Q: Near the end of this long-chain fatty acid–CoA ligase sequence, from the Terrabacteria group, a helix begins with an arginine that a 91-residue minibinder meets from several sides. What are the two chains?
Target: MTPRSPNWIREVCVVGDRRPYLVALIGVERDTVADWATRKRIAFTTYRDLTAKPEVVELVADEVRRVNRDLSLPEQVKKFRLLPKELDHETGELTATQKVKRRSLAAAFRELIDDMYAARA
Starting binder: QIDVAVRLDGDRVRVYADDLRLPRDQRAARAAIALIFSQRPPGYRVRARPLSPSPSEIELLPGVVPEDEPDDDPDWVRAENLPAYLFRRLQ

Modelled complex:
């Protein structure tokens, strides 16, 4: 039986059309990352707090750097931000059947997206 | 505008795009799929299943490689080959 590793990453939303490089909004798998943080003795309270921890950001940054080594330059994700909340039908990010609504996500997280392209200030 | 979204739903992975035949969407999908599978071991295989006739939504069914013997089913693709294989199948 091939072992299944726990996933740090639950969703990835990639932006780049008509932009100078690809960026990503990345949602973490709450229970997997919370368990990891507990084992590392990283204190947190809420999902928003967990995703703001530098150690969690670095965990995902390590994955992005590793993945980028195998991607061509135009495919590389140059910047990312962790989603500060879990996606939900009730708040409009998912349909009632749990499908991703990309336009709703883009609207909800427009500032996170735009900030990744404003970085030279 | 989000070019591509990829989300884990149980043990299935779903890919959402405008049109996965477009190079723009393939570029974004390659990055997103690589990230969602970044922690899978070498030799991990998936099966791509379109959720509609349109190339705007597909489902990747996770599989296993038998411990003693490789899975020779031609519908399964090793995770490391998935971007090239998947998008060739959509052409």
């Amino acid at each position: 039986m091939t072992p299944r590793s726990p996933n740090w990453i639950r969703e990835v939303c990639v932006v780049g059309d008509r932009r100078p490089y690809l960026v990503a909004l990345i949602g973490v798998e709450r229970d997997t990352v919370a368990d990891w943080a507990t084992r590392k003795r990283i204190a947190f309270t809420t999902y928003r707090d967990l995703t703001a921890k530098p150690e969690v950001v670095e965990l995902v940054a390590d994955e992005v750097r590793r993945v980028n080594r195998d991607l061509s330059l135009p495919e590389q994700v140059k910047k990312f931000r962790l989603l500060p909340k879990e996606l939900d039908h009730e708040t409009g990010e998912l349909t009632a059947t749990q499908k991703v609504k990309r336009r709703s996500l883009a609207a909800a997280f427009r500032e996170l997206i735009d900030d990744m392209y404003a970085a030279r200030a | 505008q989000i070019d591509v979204a990829v989300r884990l739903d149980g043990d299935r992975v779903r890919v959402y795009a405008d049109d996965l035949r477009l190079p723009r969407d393939q570029r974004a999908a390659r990055a997103a799929i690589a990230l969602i599978f970044s922690q899978r071991p070498p030799g991990y295989r998936v099966r791509a299943r379109p959720l509609s006739p349109s190339p705007s939504e597909i489902e990747l069914l996770p599989g296993v490689v038998p411990e003693d013997e490789p899975d020779d089913d031609p519908d399964w693709v090793r995770a490391e080959n998935l971007p090239a294989y998947l998008f060739r199948r959509l052409q």

A: That arginine is the target's R102. In the starting model, the binder's D18 forms a salt bridge with it, I2 and A5 lie against it, and the backbones of I2, D3 and A17 hydrogen-bond to it. Nearby, the binder's first strand pairs with target strand residues V12 and V14, while its first helix covers V12, V64 and V67. All of this, structures and outcomes alike, is computed; no assay stands behind it.

Q: Take the mutant A5Y with Q39G. What do the old residues do?

A: A5 sits on the first strand against the target's V100 and R102. Q39, in a loop, hydrogen-bonds through its side chain to the backbone of P6 and W8. Predicted affinity hardly moves, so the baseline stays. Y5 now reaches E11, C13 and L87 as well as R102, while G39 pairs backbone to backbone with R4 and S5. These new contacts may offset the lost glutamine bonds.

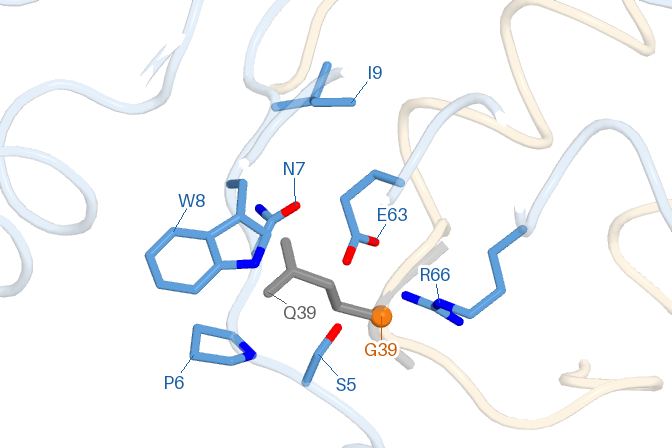
Close-up of Q39G: old side chain gray, new one orange, and the target's S5, P6, N7, W8, I9, E63 and R66 blue. These views use one predicted model apiece and draw its polar contacts as dashes; some don't hold up in repeat predictions, and the text doesn't count them.

Q: And I2T, R30E and Y44L together?

A: I2 is a loop residue nestled against the target's C13, R102, L105 and A106. On the helix, R30 forms a salt bridge with E75, and Y44 only grazes R4. Predicted affinity is again about level, and the baseline is kept. T2 still meets C13 and A106 and keeps its backbone bond to R102, which may be why the smaller side chain is tolerated. E30 now faces E75 with like charge, and L44 has no steady contact.

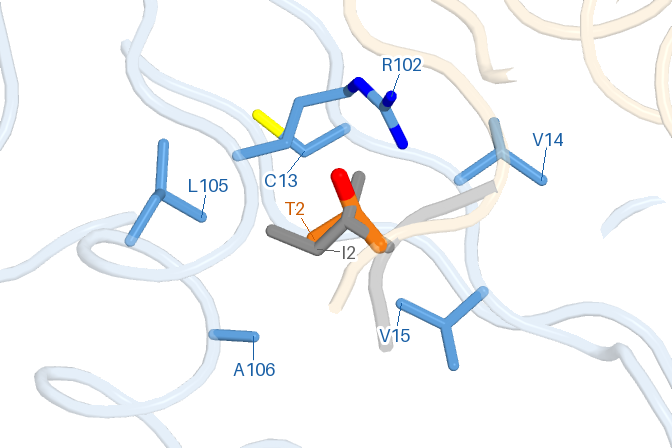
Close-up of I2T, with the target's C13, V14, V15, R102, L105 and A106.

Q: Next, V4T and P83A. Does either position touch the target?

A: V4 does, but only through backbone pairing with the target's V14. P83, in the binder's second helix, has no steady contact. Predicted affinity increases, and both mutations join the baseline. T4 keeps the same pairing and A83 still touches nothing, so the contacts don't explain the gain. Alanine suits a helix better than proline, which may steady the binder itself.

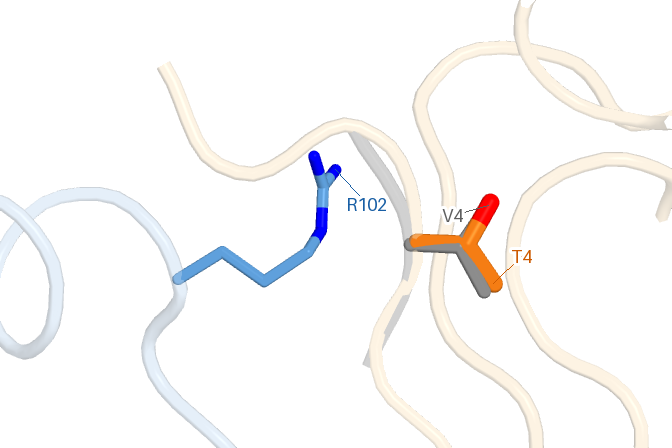
Close-up of V4T, with the target's R102.

Q: On that baseline, what about I2W, R7L and A32Q?

A: I2 fills the same pocket, R7 on the first strand forms a salt bridge with the target's E11, and A32 on the helix rests on V12. Predicted affinity decreases sharply and the baseline holds. The binder can't be placed reliably, so there are no new contacts to read. Tryptophan may simply be too large for the space isoleucine occupies, though the set doesn't isolate it.

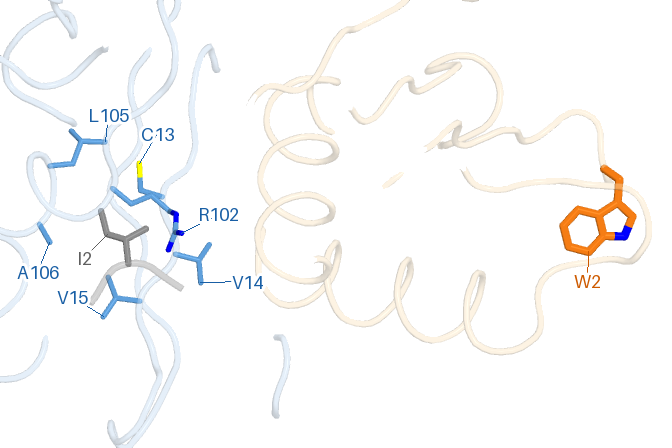
Close-up of I2W laid onto the earlier design's pose, with the target's C13, V14, V15, R102, L105 and A106.

Q: Then L8F, D18S and L35W?

A: L8 pairs by backbone with the target's R10, D18 holds R102 by charge, and L35 sits among V12, V64 and V67. This mutant takes a large decrease in predicted affinity, so nothing is carried forward. F8 keeps its pairing, and W35 keeps its neighbors and adds I26. S18, however, has no charge to offer R102, a plausible part of the loss.

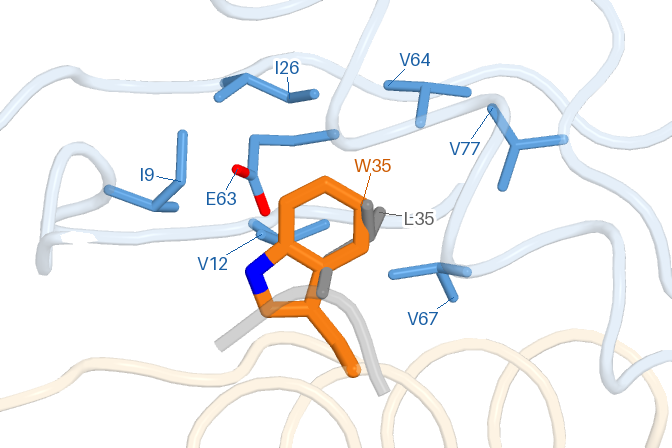
Close-up of L35W, with the target's I9, V12, I26, E63, V64, V67 and V77.

Q: How does Q1L, R7V and I36T fare?

A: Q1 makes only slight contact near the target's A106. R7 bridges to E11, and I36 on the helix covers E11 and V12. Predicted affinity decreases greatly; the baseline is unchanged. With no dependable pose, the new contacts are unknown. One possible factor is T36, which puts a polar group where a greasy side chain had been.

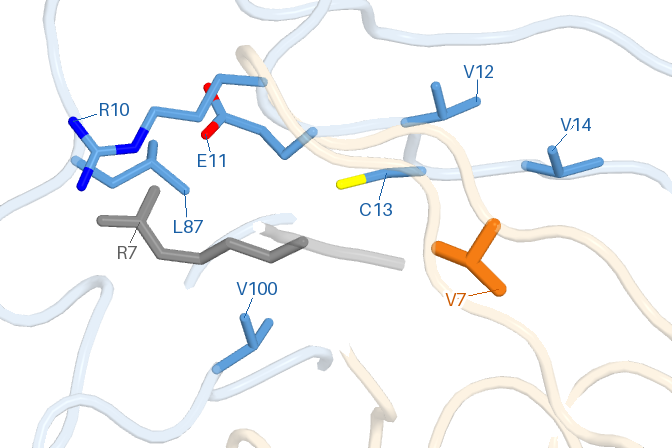
Close-up of R7V laid onto the earlier design's pose, with the target's R10, E11, V12, C13, V14, L87 and V100.

Q: Suppose I2W and I36T come with R27Y instead.

A: R27, on the helix, lies along the target's L22, P74 and E75; I2 and I36 have the roles already described. Again predicted affinity decreases by a wide margin, the model finds no trustworthy pose, and the baseline remains. W2 and T36 have now each appeared in two such sets. That fits the idea that 2 has limited room and 36 prefers a greasy residue, without separating them.

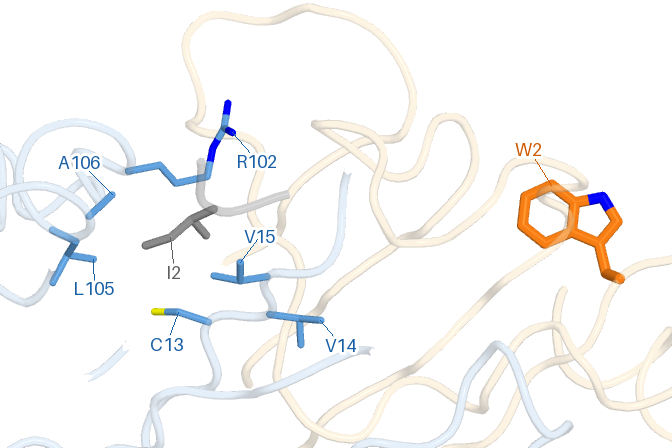
Close-up of I2W laid onto the earlier design's pose, with the target's C13, V14, V15, R102, L105 and A106.

Q: V6L with E57Q looks gentler. What is at stake?

A: V6 pairs by backbone with the target's V12, and E57, on the fourth strand, forms a salt bridge with K99. Despite the modest changes, predicted affinity decreases steeply, and the baseline stays put. L6 keeps the pairing, but Q57 leaves K99 and only brushes E90 and T91. Losing that opposite charge probably hurts. I2 also loses its contacts with R102 and L105.

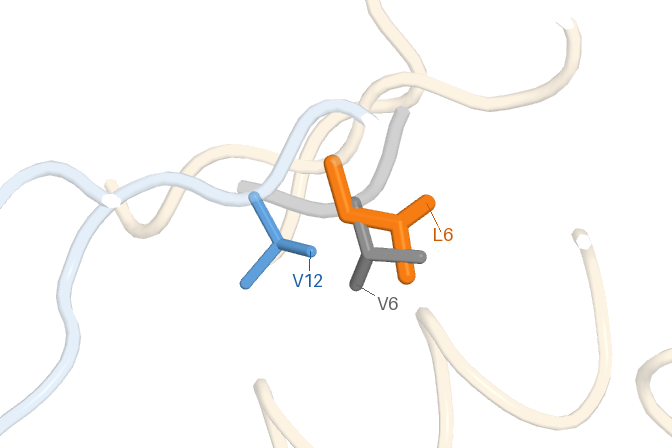
Close-up of V6L, with the target's V12.

Q: What if T4V returns the original valine, alongside E67L?

A: T4 pairs with the target's V14 through its backbone, and E67, in a loop, has no steady contact. Predicted affinity is essentially unchanged, so threonine stays in the baseline. V4 makes the same pairing and L67 still touches nothing, which fits the flat result.

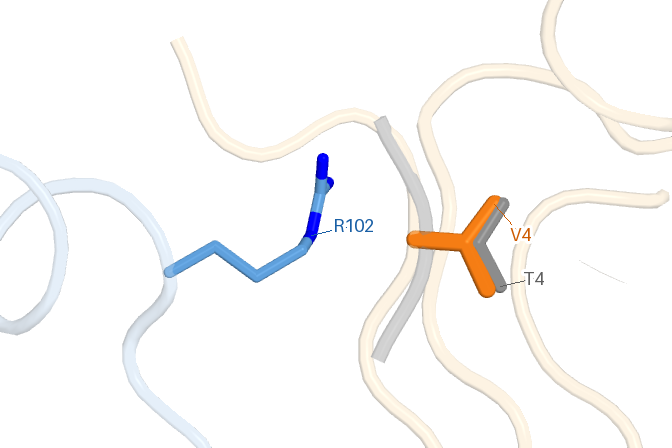
Close-up of T4V, with the target's R102.

Q: And T4V with V15I and P53I?

A: V15 and P53 lie on the binder's second and third strands, away from the target, while T4 has its backbone pairing. Predicted affinity increases, and all three mutations enter the baseline. V4 pairs as before, and neither new isoleucine touches the target. The contacts therefore say little about the gain. Isoleucine is at home in strands and proline is not, so a firmer binder fold is one possibility.

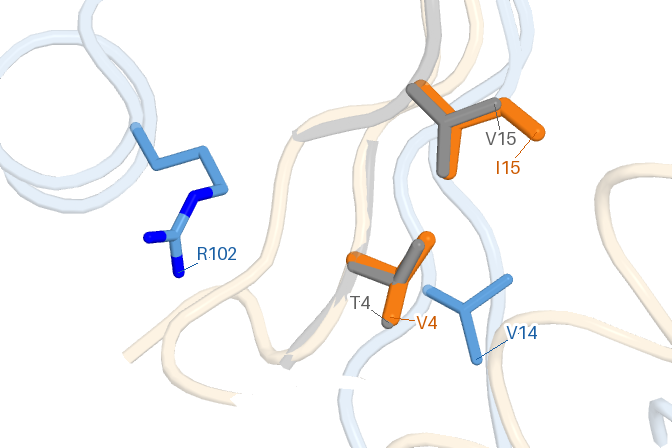
Close-up of T4V and V15I, with the target's V14 and R102.

Q: Now A5L, L35A and E57K?

A: In this baseline A5 rests on the target's R102, L35 fills the space by V12, V64 and V67, and E57 bridges to K99. Predicted affinity decreases drastically, and the baseline is retained. No pose is reliable enough to show new contacts. K57 would set a positive charge against the positive K99, a likely handicap, but its share can't be singled out.

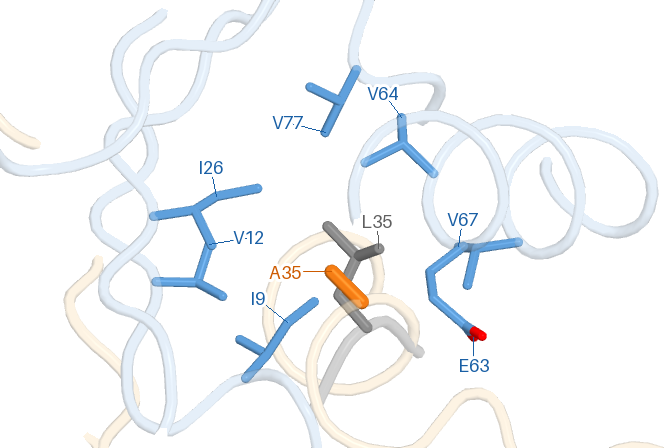
Close-up of L35A, with the target's I9, V12, I26, E63, V64, V67 and V77.

Q: What does D3 do, and what of D3G, A17R and V64F?

A: D3 is busy: its side chain hydrogen-bonds to the backbone of the target's G16 and D17, and its own backbone bonds with V14 and R102. A17 offers a backbone bond to R102, and V64 skims T2, P3 and S5. Predicted affinity decreases, so the baseline survives. G3 retains only the V14 pairing, R17 keeps its backbone bond, and F64 settles on T2 and S5. Losing the aspartate's side-chain bonds is the likeliest cost.

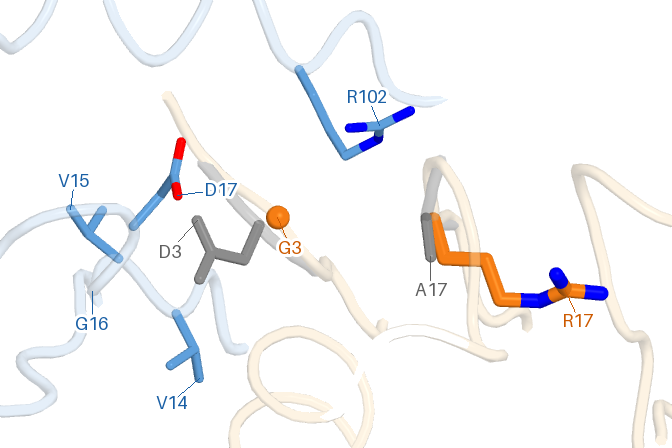
Close-up of D3G and A17R, with the target's V14, V15, G16, D17 and R102.

Q: Would D3R, with A31V and Y44A, do otherwise?

A: A31 grazes several target residues around E75, and Y44 rests on P3. Predicted affinity decreases heavily, and the baseline is kept. R3 gains a salt bridge with D17 but loses the bonds to the G16 and D17 backbone and to R102, an exchange that may not pay. V31 reaches V14, L71 and E75, whereas A44 touches nothing steadily.

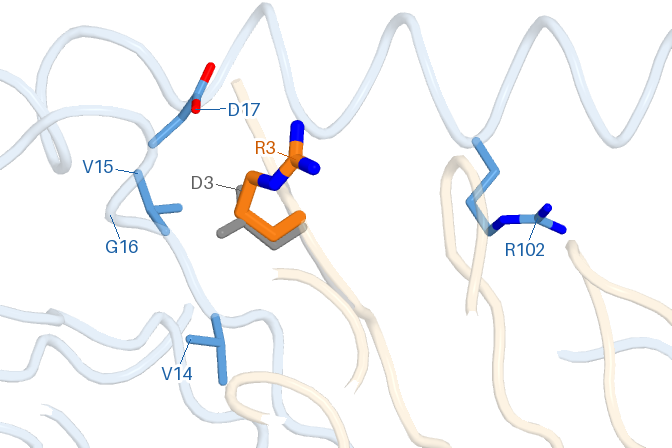
Close-up of D3R, with the target's V14, V15, G16, D17 and R102.

Q: Consider Q1G, P23R and P62K.

A: Q1 lightly meets the target's V15, R103 and A106; the two prolines make no steady contact. Even so, there is a large decrease in predicted affinity, and the baseline carries on. G1 loses R103, while R23 and K62 touch nothing. The unmutated E57 loses its bridge to K99, which may contribute, but the contacts don't show why that happens.

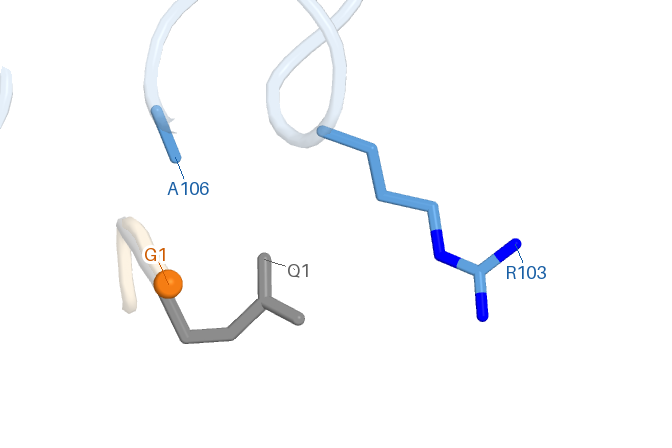
Close-up of Q1G, with the target's R103 and A106.

Q: I2P, V4L and R30K next?

A: I2 is in its pocket, V4 pairs with the target's V14, and R30 bridges to E75. Predicted affinity decreases, leaving the baseline alone. L4 and K30 preserve those interactions. P2 keeps its backbone bond to R102 but no longer meets C13 or L105, so a poorer fit there is a reasonable suspicion.

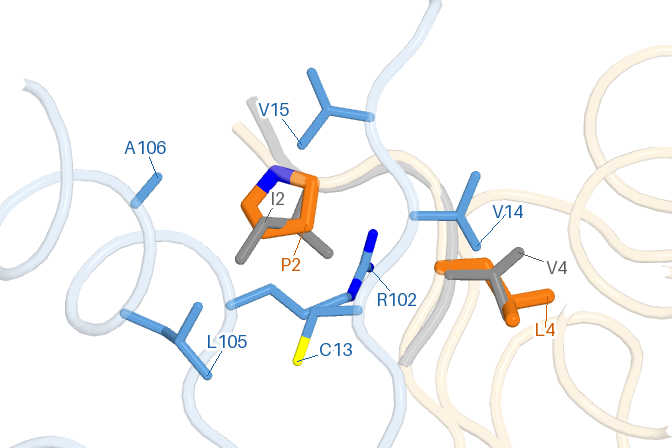
Close-up of I2P and V4L, with the target's C13, V14, V15, R102, L105 and A106.

Q: And R7H, I36V and Q39M?

A: R7 bridges to the target's E11 and lies along L94 and V100, I36 covers I9, R10 and E11, and Q39 meets P6 and W8. Predicted affinity stays roughly where it was, as does the baseline. H7 keeps the neighbors without the salt bridge, and V36 shifts to V12. M39 gains I9, L59 and E63, greasy contact that may compensate.

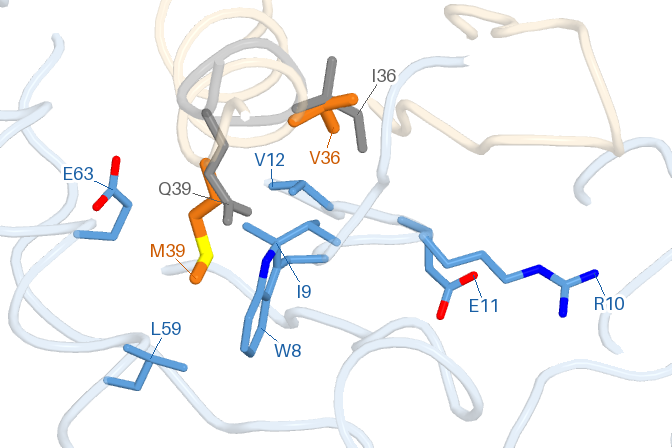
Close-up of Q39M and I36V, with the target's W8, I9, R10, E11, V12, L59 and E63.

Q: How about I2V and Y16T?

A: Y16, on the second strand, lies over the target's K99 and V100, with I2 in its usual place. There is no real shift in predicted affinity, and the baseline remains. V2 holds every contact isoleucine had and adds V15; T16 merely brushes V100 and R102. Valine's similar size and greasiness probably help.

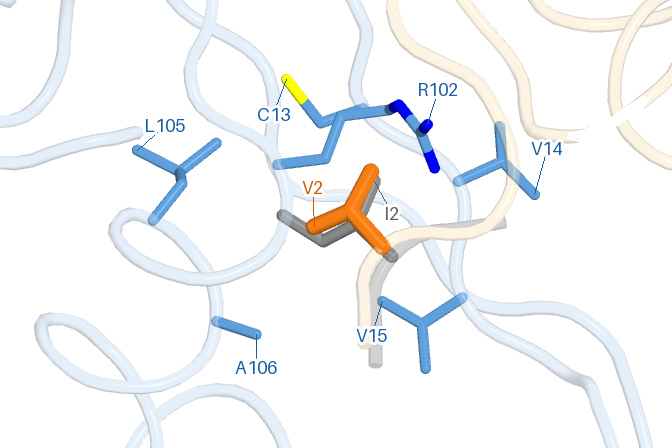
Close-up of I2V, with the target's C13, V14, V15, R102, L105 and A106.

Q: Finally for this helix and strand, V4Y, R24Y and A32Y?

A: V4 pairs with the target's V14, R24 forms a salt bridge with D17, and A32 sits close on V12. Predicted affinity decreases severely, so the baseline stands. The pose is too uncertain to give new contacts. Where alanine lies so close to the target, a tyrosine may be too bulky, but three tyrosines arrive at once.

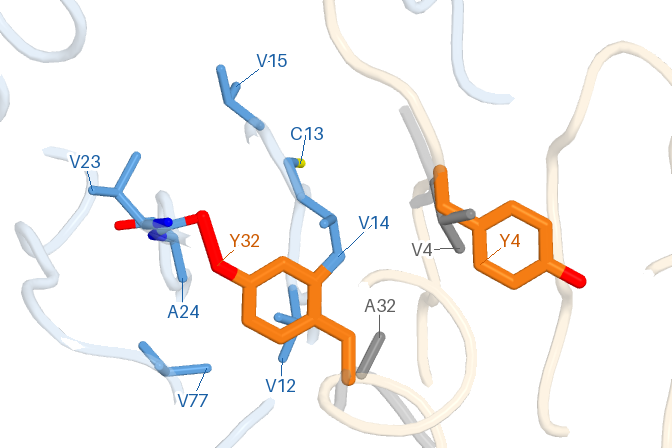
Close-up of A32Y and V4Y, with the target's V12, C13, V14, V15, V23, A24 and V77.

Q: Which design is best, then?

A: The baseline holding V15I, P53I and P83A, with valine back at position 4. Its predicted affinity shows a large increase over the start.
Final binder: QIDVAVRLDGDRVRIYADDLRLPRDQRAARAAIALIFSQRPPGYRVRARPLSISPSEIELLPGVVPEDEPDDDPDWVRAENLAAYLFRRLQ

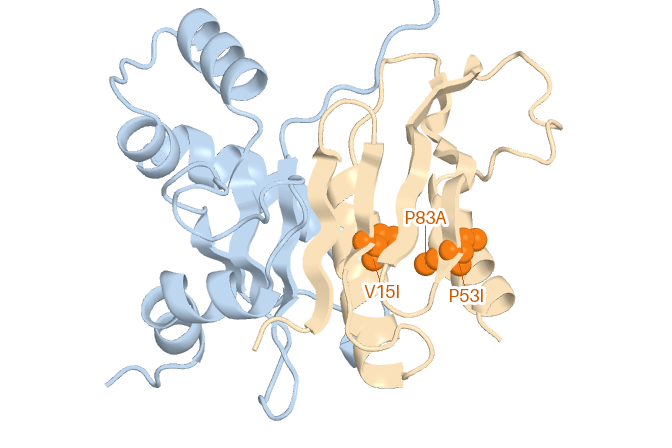
The whole final complex, target pale blue and binder pale orange, with side chains that differ from the start as orange spheres.

Q: So what does this target want from a binder?

A: The predictions favor a first strand that pairs with the target's V12 and V14, with aspartate at 3 for the G16 and D17 backbone; glycine and arginine there both come in weaker sets. At 2, a modest side chain seems to suffice: isoleucine, valine and threonine hold up, while sets with proline or tryptophan fall. Acids at 18 and 57 suit R102 and K99, though their replacements never come alone. On the helix, leucine at 35, a greasy residue at 36 and small alanine at 32 look safest. Position 39 is forgiving, and the salt bridges from R7 to E11 and R30 to E75 seem dispensable, since sets without them can hold level. What to avoid is bulk at 2 or 32, and lost or reversed charge opposite R102 and K99. Both gains come in sets that change residues away from the target, so the binder's own fold deserves attention too.